The target is an Activator of Hsp90 ATPase homologue 1/2-like C-terminal domain-containing protein from the Rhizobium/Agrobacterium group.

Target sequence: MGAKGLGMAFSIRVDKLIQAPISRVYKAFLDEQAVVQWMQRKDFTCQPLHFDGREGGGYRIRFSSTTSDLSYVMIGEFDELVLNERIRYTERMDDPFWTARVETVIQLKPTARGTDLSIVQSGIPDTVSQEGVRLAWDECLRQLACLVEQLTESLHARTR

Starting minibinder sequence: RDRDRDRDRDRNRRRRRRLIDLILDLMEILKDNFSSLSSDEREKLKKQLFKYVKEFRALVLDDDDDLDDEERRFRPLVTDAAYYASRVPSR

Backbone model:
């Protein structure tokens, strides 16, 4: 039991219907400006140090607490990009104490009402609350939905 | 002679072991009681966790040669706690 609680990992799944075209939703995961915006949290800011949203590319994003001096960098790699269908990426903390490798698989499916989004994130350290991670994704995906559902009008205005 | 340094190493070792226990306790509380805690309680516990993690990291970095095998197994708590705090909102 004790050894099982340290060094173990878990997975979660989150689903959301986003009322926006599938191409818009897909691009929001690979665009630096969009990612920074929908990943914002009240108690942590994110600052991209590097972002290359192409297969074989990746990112370095600094997360900083707004209520303490805690700060760290996440490094991501985009392992598989299937246009308007699937994004697979892996990430780790840029820290010698970090041992986990977290994988996120995003699946997109077009529907009559927009896009069905499914996210499976695995390899999360078992010391971390499953319920807490789910709530973080729910918040981020709410922000993503707001962003891409609003962007439709903005982009149509700019195509001229 | 290095007697003051020996006392410092003993103090640091005792503190490292206490910090491991405190960090594990706080992470267990946050993990097992997440939904029953209020947003204010979560924020307070996360701030306390960050303070302990920061102190533990500093001691581990200063005393790297003095860590026993058990303490080395707990080094990932430094980053697990940070990951938790940044990925799991207080609200």
């Amino acid at each position: 039991m004790g050894a099982k609680g340290l060094g173990m990992a878990f997975s979660i799944r989150v689903d959301k219907l986003i009322q926006a075209p599938i191409s818009r939703v897909y691009k929001a995961f690979l665009d630096e400006q969009a990612v920074v915006q929908w990943m914002q949290r009240k108690d942590f800011t994110c600052q991209p140090l590097h972002f290359d949203g192409r297969e074989g590319g990746g990112y370095r994003i600094r997360f900083s607490s707004t209520t303490s001096d805690l700060s760290y960098v996440m490094i991501g790699e985009f392992d598989e990009l299937v246009l308007n269908e699937r994004i697979r990426y892996t990430e780790r903390m840029d820290d010698p104490f970090w041992t986990a490798r977290v994988e996120t698989v995003i699946q997109l499916k077009p529907t009559a009402r927009g896009t069905d989004l499914s996210i499976v994130q695995s390899g999360i350290p078992d010391t971390v609350s499953q319920e807490g991670v789910r709530l973080a994704w729910d918040e981020c995906l709410r922000q993503l939905a707001c962003l891409v559902e609003q962007l439709t009008e903005s982009l149509h205005a700019r195509t001229r | 002679r290095d007697r003051d340094r020996d006392r410092d190493r003993d103090r640091n070792r005792r503190r490292r072991r206490r910090l491991i226990d405190l960090i594990l306790d706080l992470m267990e509380i946050l993990k097992d009681n997440f939904s029953s805690l209020s947003s204010d309680e979560r924020e307070k516990l996360k701030k306390q966790l960050f303070k302990y993690v920061k102190e533990f990291r500093a001691l581990v970095l200063d005393d790297d040669d003095d860590l026993d095998d058990e303490e080395r197994r707990f080094r990932p708590l430094v980053t697990d706690a940070a990951y938790y705090a940044s990925r799991v909102p207080s609200r």

None of these binders has been made or assayed, and all structures and effects on binding are predictions.

The mutant P76->S, in binder helix 3, ranks worse than the starting design. Proline only grazes target F97 and T99, whereas serine hydrogen bonds to the F97 backbone. However, binder R57, V60 and V78 all lose contact with F97, which may outweigh the new bond.

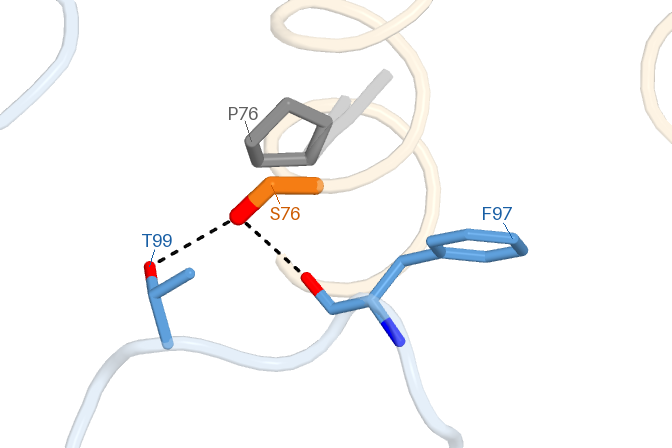
P76->S beside target F97 and T99, with the old side chain in gray, the new one in orange and target residues in blue. In every panel, a dashed line is a polar contact in that particular model; the discussion ignores those that don't recur across predictions.

With P76->L, the design ranks far worse. No reliable bound arrangement emerges, so contacts cannot explain the drop. Together with the serine result, this suggests that proline matters for local shape despite its light contact.

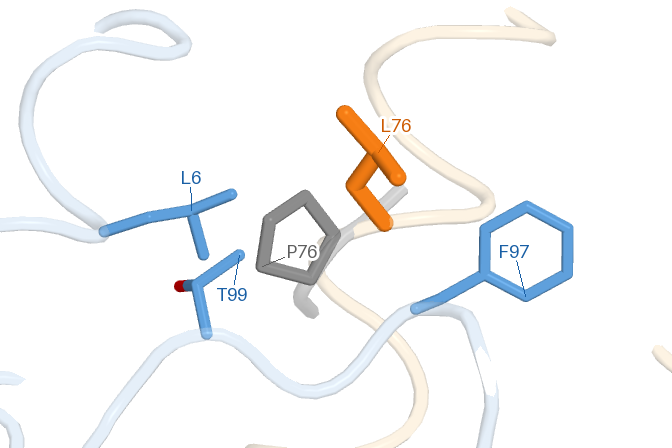
P76->L with target L6, F97 and T99.

Combining R57->Y, A82->W and Y84->K gives a far poorer predicted binder, whose placement is uncertain. In the starting design, R57 of helix 2 forms a salt bridge with target D95, while in helix 3 A82 meets target L70 and Y84 covers target V128 and S129. Losing the bridge or crowding the interface could contribute, but neither effect is isolated.

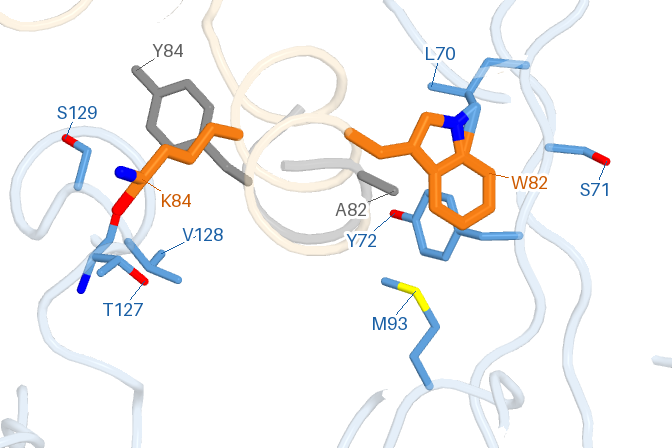
A82->W and Y84->K with target L70, Y72, M93, V128 and S129.

T79->N, in helix 3, ranks worse. Threonine nestles among target M93, D95, F97 and W98 and hydrogen bonds to the F97 backbone. Asparagine keeps only the M93 contact, probably because it lacks the methyl group and compact hydroxyl that suit this largely nonpolar site.

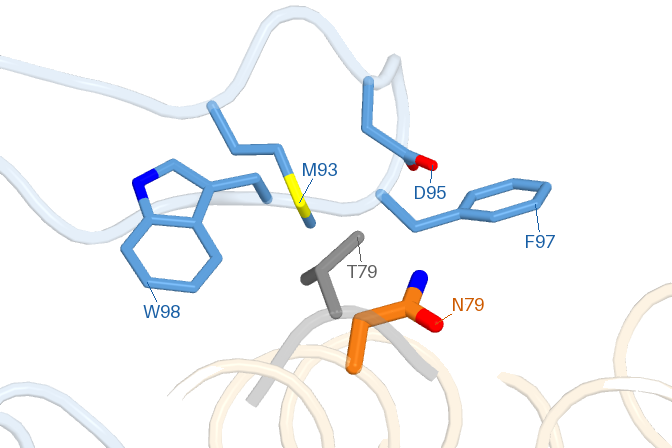
T79->N with target M93, D95, F97 and W98.

The mutant carrying R73->Y, R75->E and R91->L ranks far worse and cannot be placed reliably on the target. Of the three arginines, only R75 in helix 3 makes substantial contact, with target F97. Binder R73 and the terminal R91 merely brush target L6 and K42, respectively, but no single substitution can be blamed.

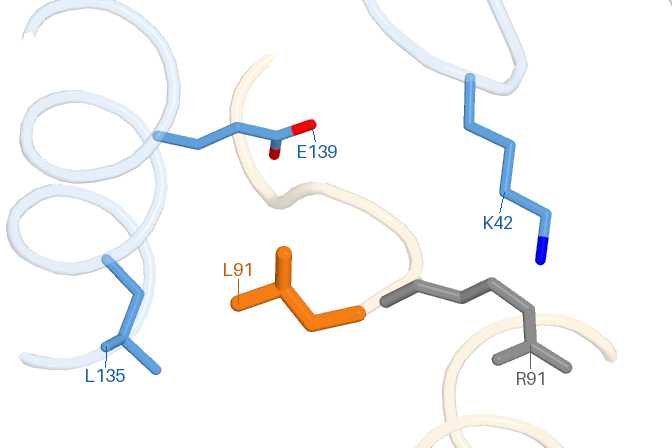
R91->L with target K42, L135 and E139.

E43->S, P76->E and V78->I together make a far poorer predicted binder, again without a dependable model of the complex. The substitutions remove an acid in helix 2 that lies near target D43 and hydrogen bonds to target T67, replace the proline, and enlarge a valine touching target F97. Any benefit from relieving charge repulsion is hidden.

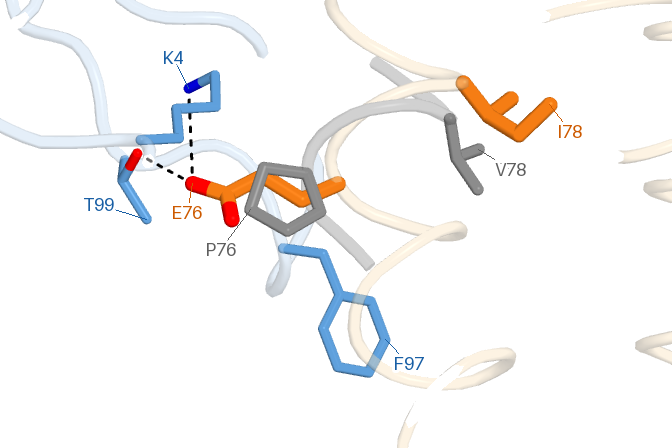
P76->E and V78->I with target K4, F97 and T99.

The pair R73->M and Y84->R ranks worse. Binder position 73 remains marginal, while R84 contacts target I124 and V128 in place of V128 and S129. The binder shifts, and its V60, V78 and T79 lose interactions with target F97, a possible source of the decline.

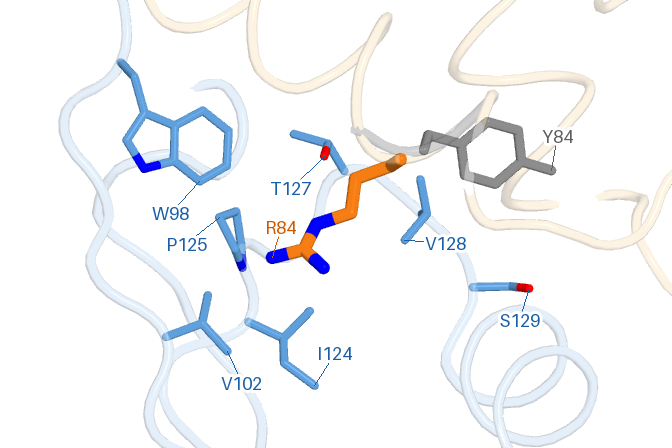
Y84->R with target I124, V128 and S129.

L61->V, in the loop after helix 2, yields a poorer predicted binder. Leucine reaches target F97, but the shorter valine makes no stable target contact. Binder R57 and V78 also leave F97, and T79 loses its hydrogen bond, suggesting that the leucine supports its neighbors around this ring.

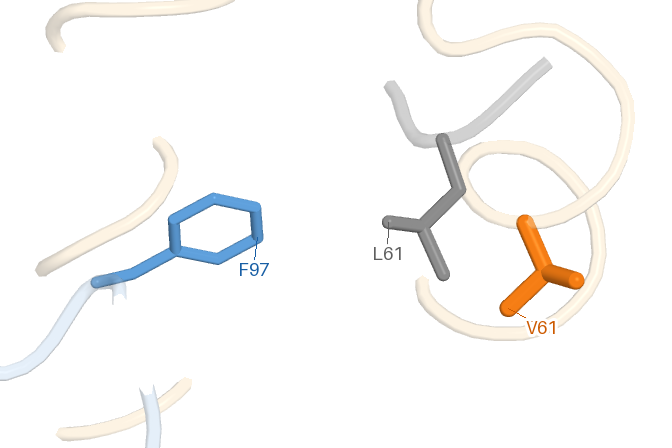
L61->V with target F97.

The mutant with F50->E and R91->Y ranks better and becomes the current lead. In helix 2, glutamate preserves the phenylalanine's contact with target L70 and adds hydrogen bonds to target S65 and S68, so it appears suited to this polar edge. Y91 rests against target K42, which arginine only skimmed. Either substitution may account for the gain, which comes despite several lost interactions with target F97.

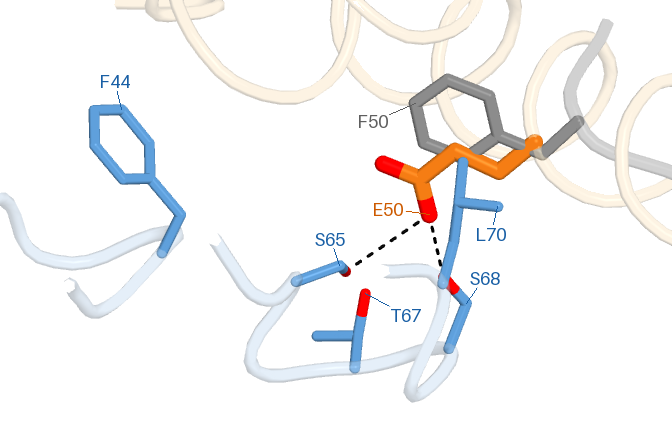
F50->E with target F44, S65, T67, S68 and L70.

Adding A82->M produces a better predicted binder, which takes over as the current lead. Alanine here only just reaches target Y72 and M93, whereas methionine contacts both and L70 as well. Its flexible, nonpolar chain probably fills spare room beneath helix 3. Binder V78 and T79 also recover their interactions with target F97.

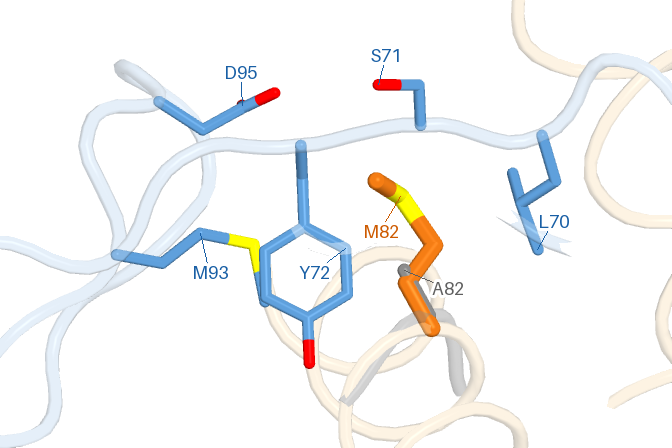
A82->M with target L70, Y72 and M93.

A85->Y with Y91->R ranks worse than the current lead. In helix 3, alanine sits against target F44, but tyrosine instead contacts target V128 and S129 and hydrogen bonds to the S129 backbone. Binder M27 and K31 lose contacts in that same loop, perhaps displaced by the ring. R91 also gives up the tyrosine's contact, now with target E139.

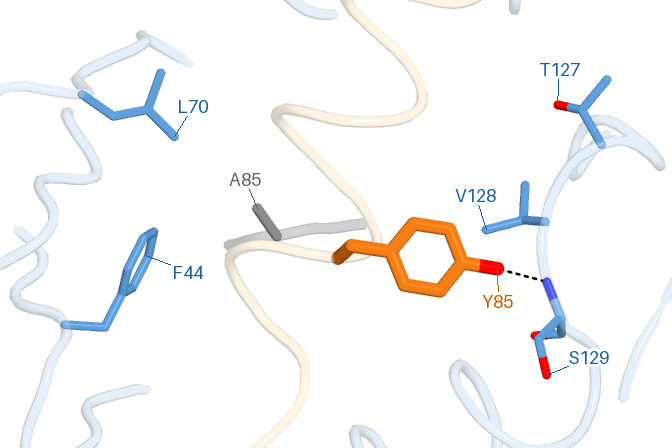
A85->Y with target F44, V128 and S129.

The combination of V53->L, R75->A and P76->S is a far poorer predicted binder. L53 in helix 2 gains firmer contact with target L70, A75 still touches target F97, and S76 hydrogen bonds to target T99 and the F97 backbone. These gains accompany the loss of binder F74 contacts with target A3 and L6, and of the M27 contact with target V128. The causes cannot be separated.

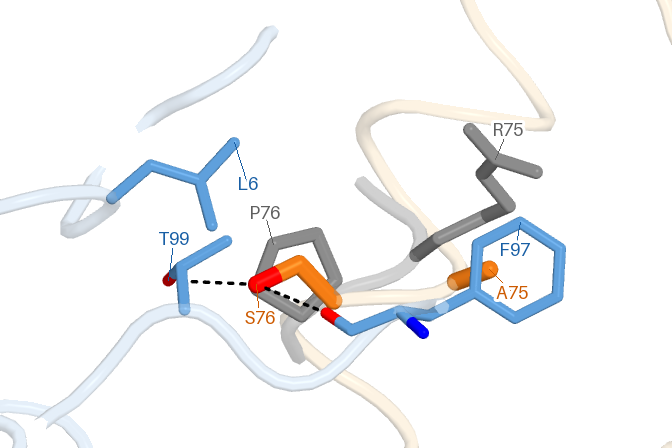
P76->S and R75->A with target L6, F97 and T99.

F34->W together with R75->Y ranks far worse. In helix 1, tryptophan touches the same target residues as phenylalanine (S129, E131, G132 and L135), and Y75 stays against target F97, so direct contacts explain little. The new rings may disturb their surroundings, since binder R57 loses its salt bridge with target D95 and V60 leaves F97.

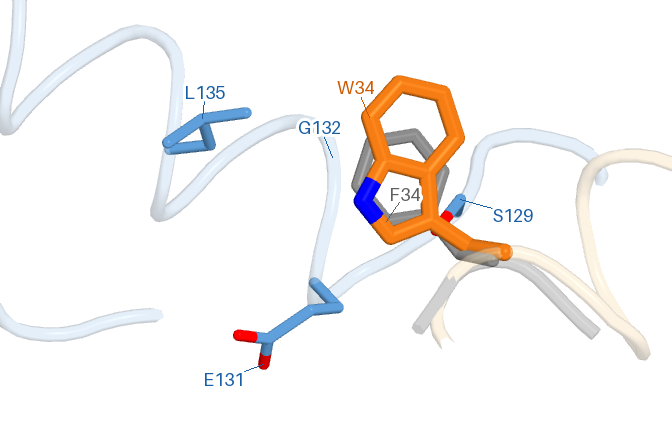
F34->W with target S129, E131, G132 and L135.

With L30->F and E50->R, the design is a far poorer predicted binder. Position 30 in helix 1 stays at the fringe of target S129. R50 keeps the contact with target L70 but loses the hydrogen bond to target S68, consistent with a preference for an acceptor here, although F30 may also contribute.

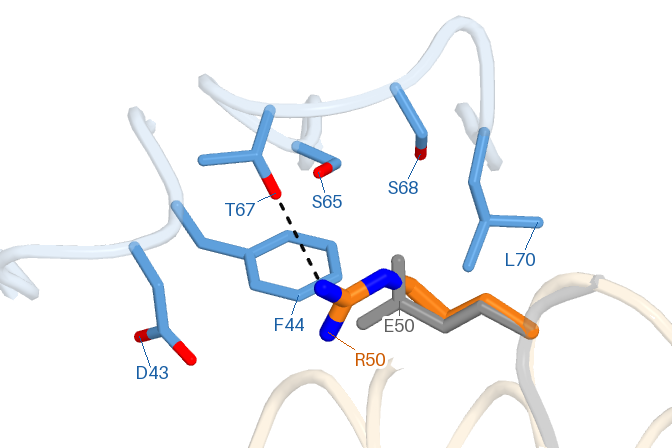
E50->R with target S65, S68 and L70.

The mutant bearing K54->Q, Y83->F and Y91->R ranks better and is carried forward as the current lead. In helix 2, Q54 exchanges a salt bridge with target D69 for a hydrogen bond to S68 and contact with L70, while still touching D69. In helix 3, F83 keeps target W98 and trades M74 for V128, and shedding the hydroxyl may suit these nonpolar neighbors. R91, the starting residue, makes little contact. The improvement belongs to the set as a whole.

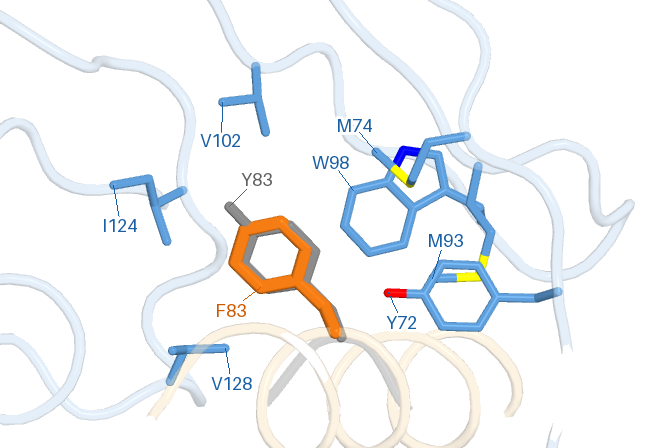
Y83->F with target M74, W98 and V128.

E50->Y, Y84->F and R87->F together rank far worse. Y50 loses the hydrogen bonds to target S65 and S68, while F84 lies more closely against target V128 and S129. F87, in helix 3, gains contacts with target G132, V133 and A136 but forfeits a salt bridge with target E91 and a backbone hydrogen bond to target R41. The added nonpolar contact apparently fails to replace these polar links.

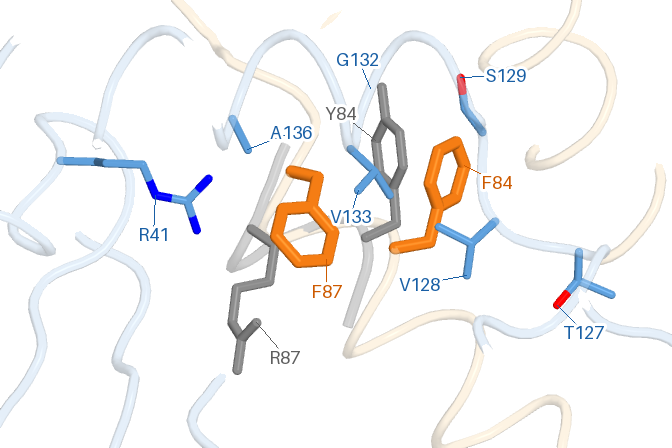
R87->F and Y84->F with target R41, V128, S129, G132, V133 and A136.

P76->S, now made in the current lead, ranks worse. Proline rests on target T99, whereas serine only skims T99 and F97. Nearby binder R73, F74 and V78 lose contacts too, again suggesting that the rigid proline positions this part of helix 3.

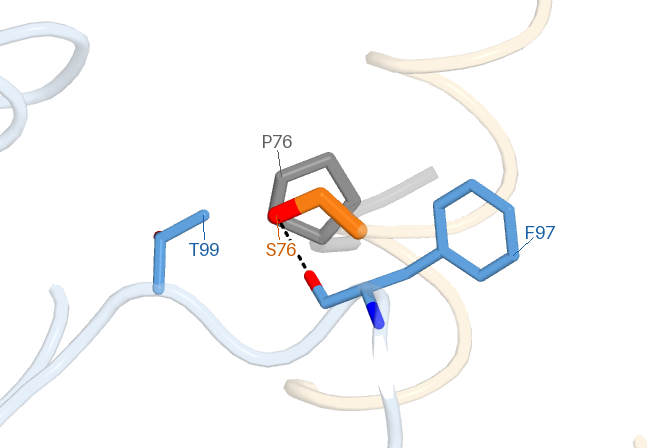
P76->S with target F97 and T99.

The pair D80->A and Y84->F gives a far poorer predicted binder. In helix 3, A80 retains contact with target P125 but cannot make the aspartate's hydrogen bond to target T127, while F84 settles against target V128. The missing bond is a plausible cause, although the loss of the tyrosine hydroxyl may also matter.

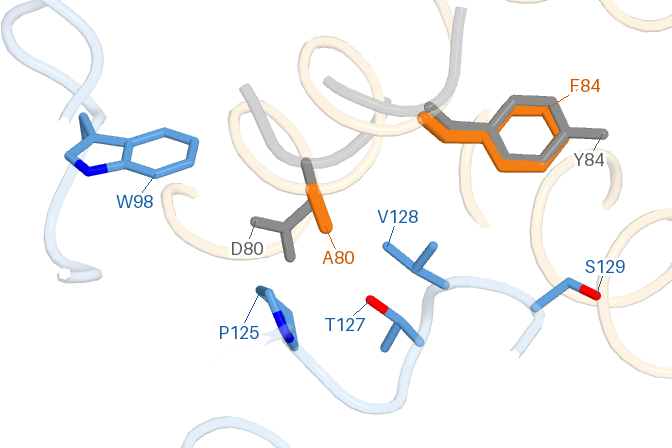
D80->A and Y84->F with target P125, T127, V128 and S129.

The best design overall carries F50->E, K54->Q, A82->M and Y83->F. It ranks far better than the starting design, and its interface is modelled with confidence.

Final sequence: RDRDRDRDRDRNRRRRRRLIDLILDLMEILKDNFSSLSSDEREKLKKQLEKYVQEFRALVLDDDDDLDDEERRFRPLVTDAMFYASRVPSR

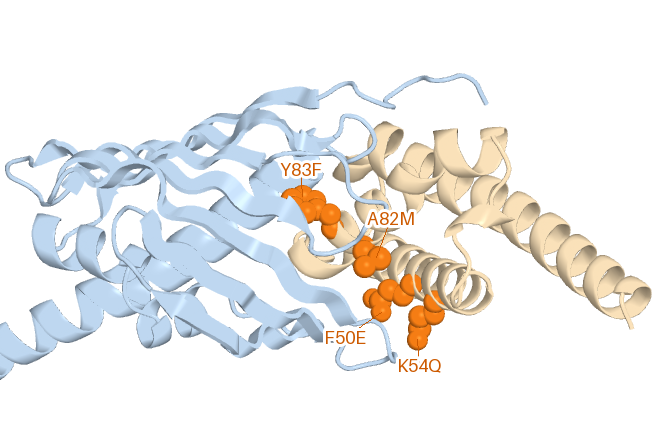
The final complex, with the target in pale blue, the binder in pale orange and side chains that differ from the start as orange spheres.

For this target, the predictions favor a snug, mostly nonpolar helix 3 bordered by polar links. Single substitutions give the firmest guidance: a rigid proline at binder position 76, threonine at 79 to fit beside target F97 and W98, methionine at 82 to reach target L70, Y72 and M93, and leucine rather than valine at 61, near F97. Combined substitutions suggest hydrogen-bonding E50 and Q54 beside target S68, a nonpolar F83 against target W98 and V128, and retention of D80 and R87 for their bonds to target T127 and E91. In helix 1, M27, K31 and F34 cover the target from D126 to L135, with K31 pairing with D126.

The predictions disfavor replacing P76 or exchanging these polar links for nonpolar contact. Mutants that alter R75 or Y84, or place larger rings at binder positions 34, 82 or 85, also rank worse, though none of those substitutions is examined alone.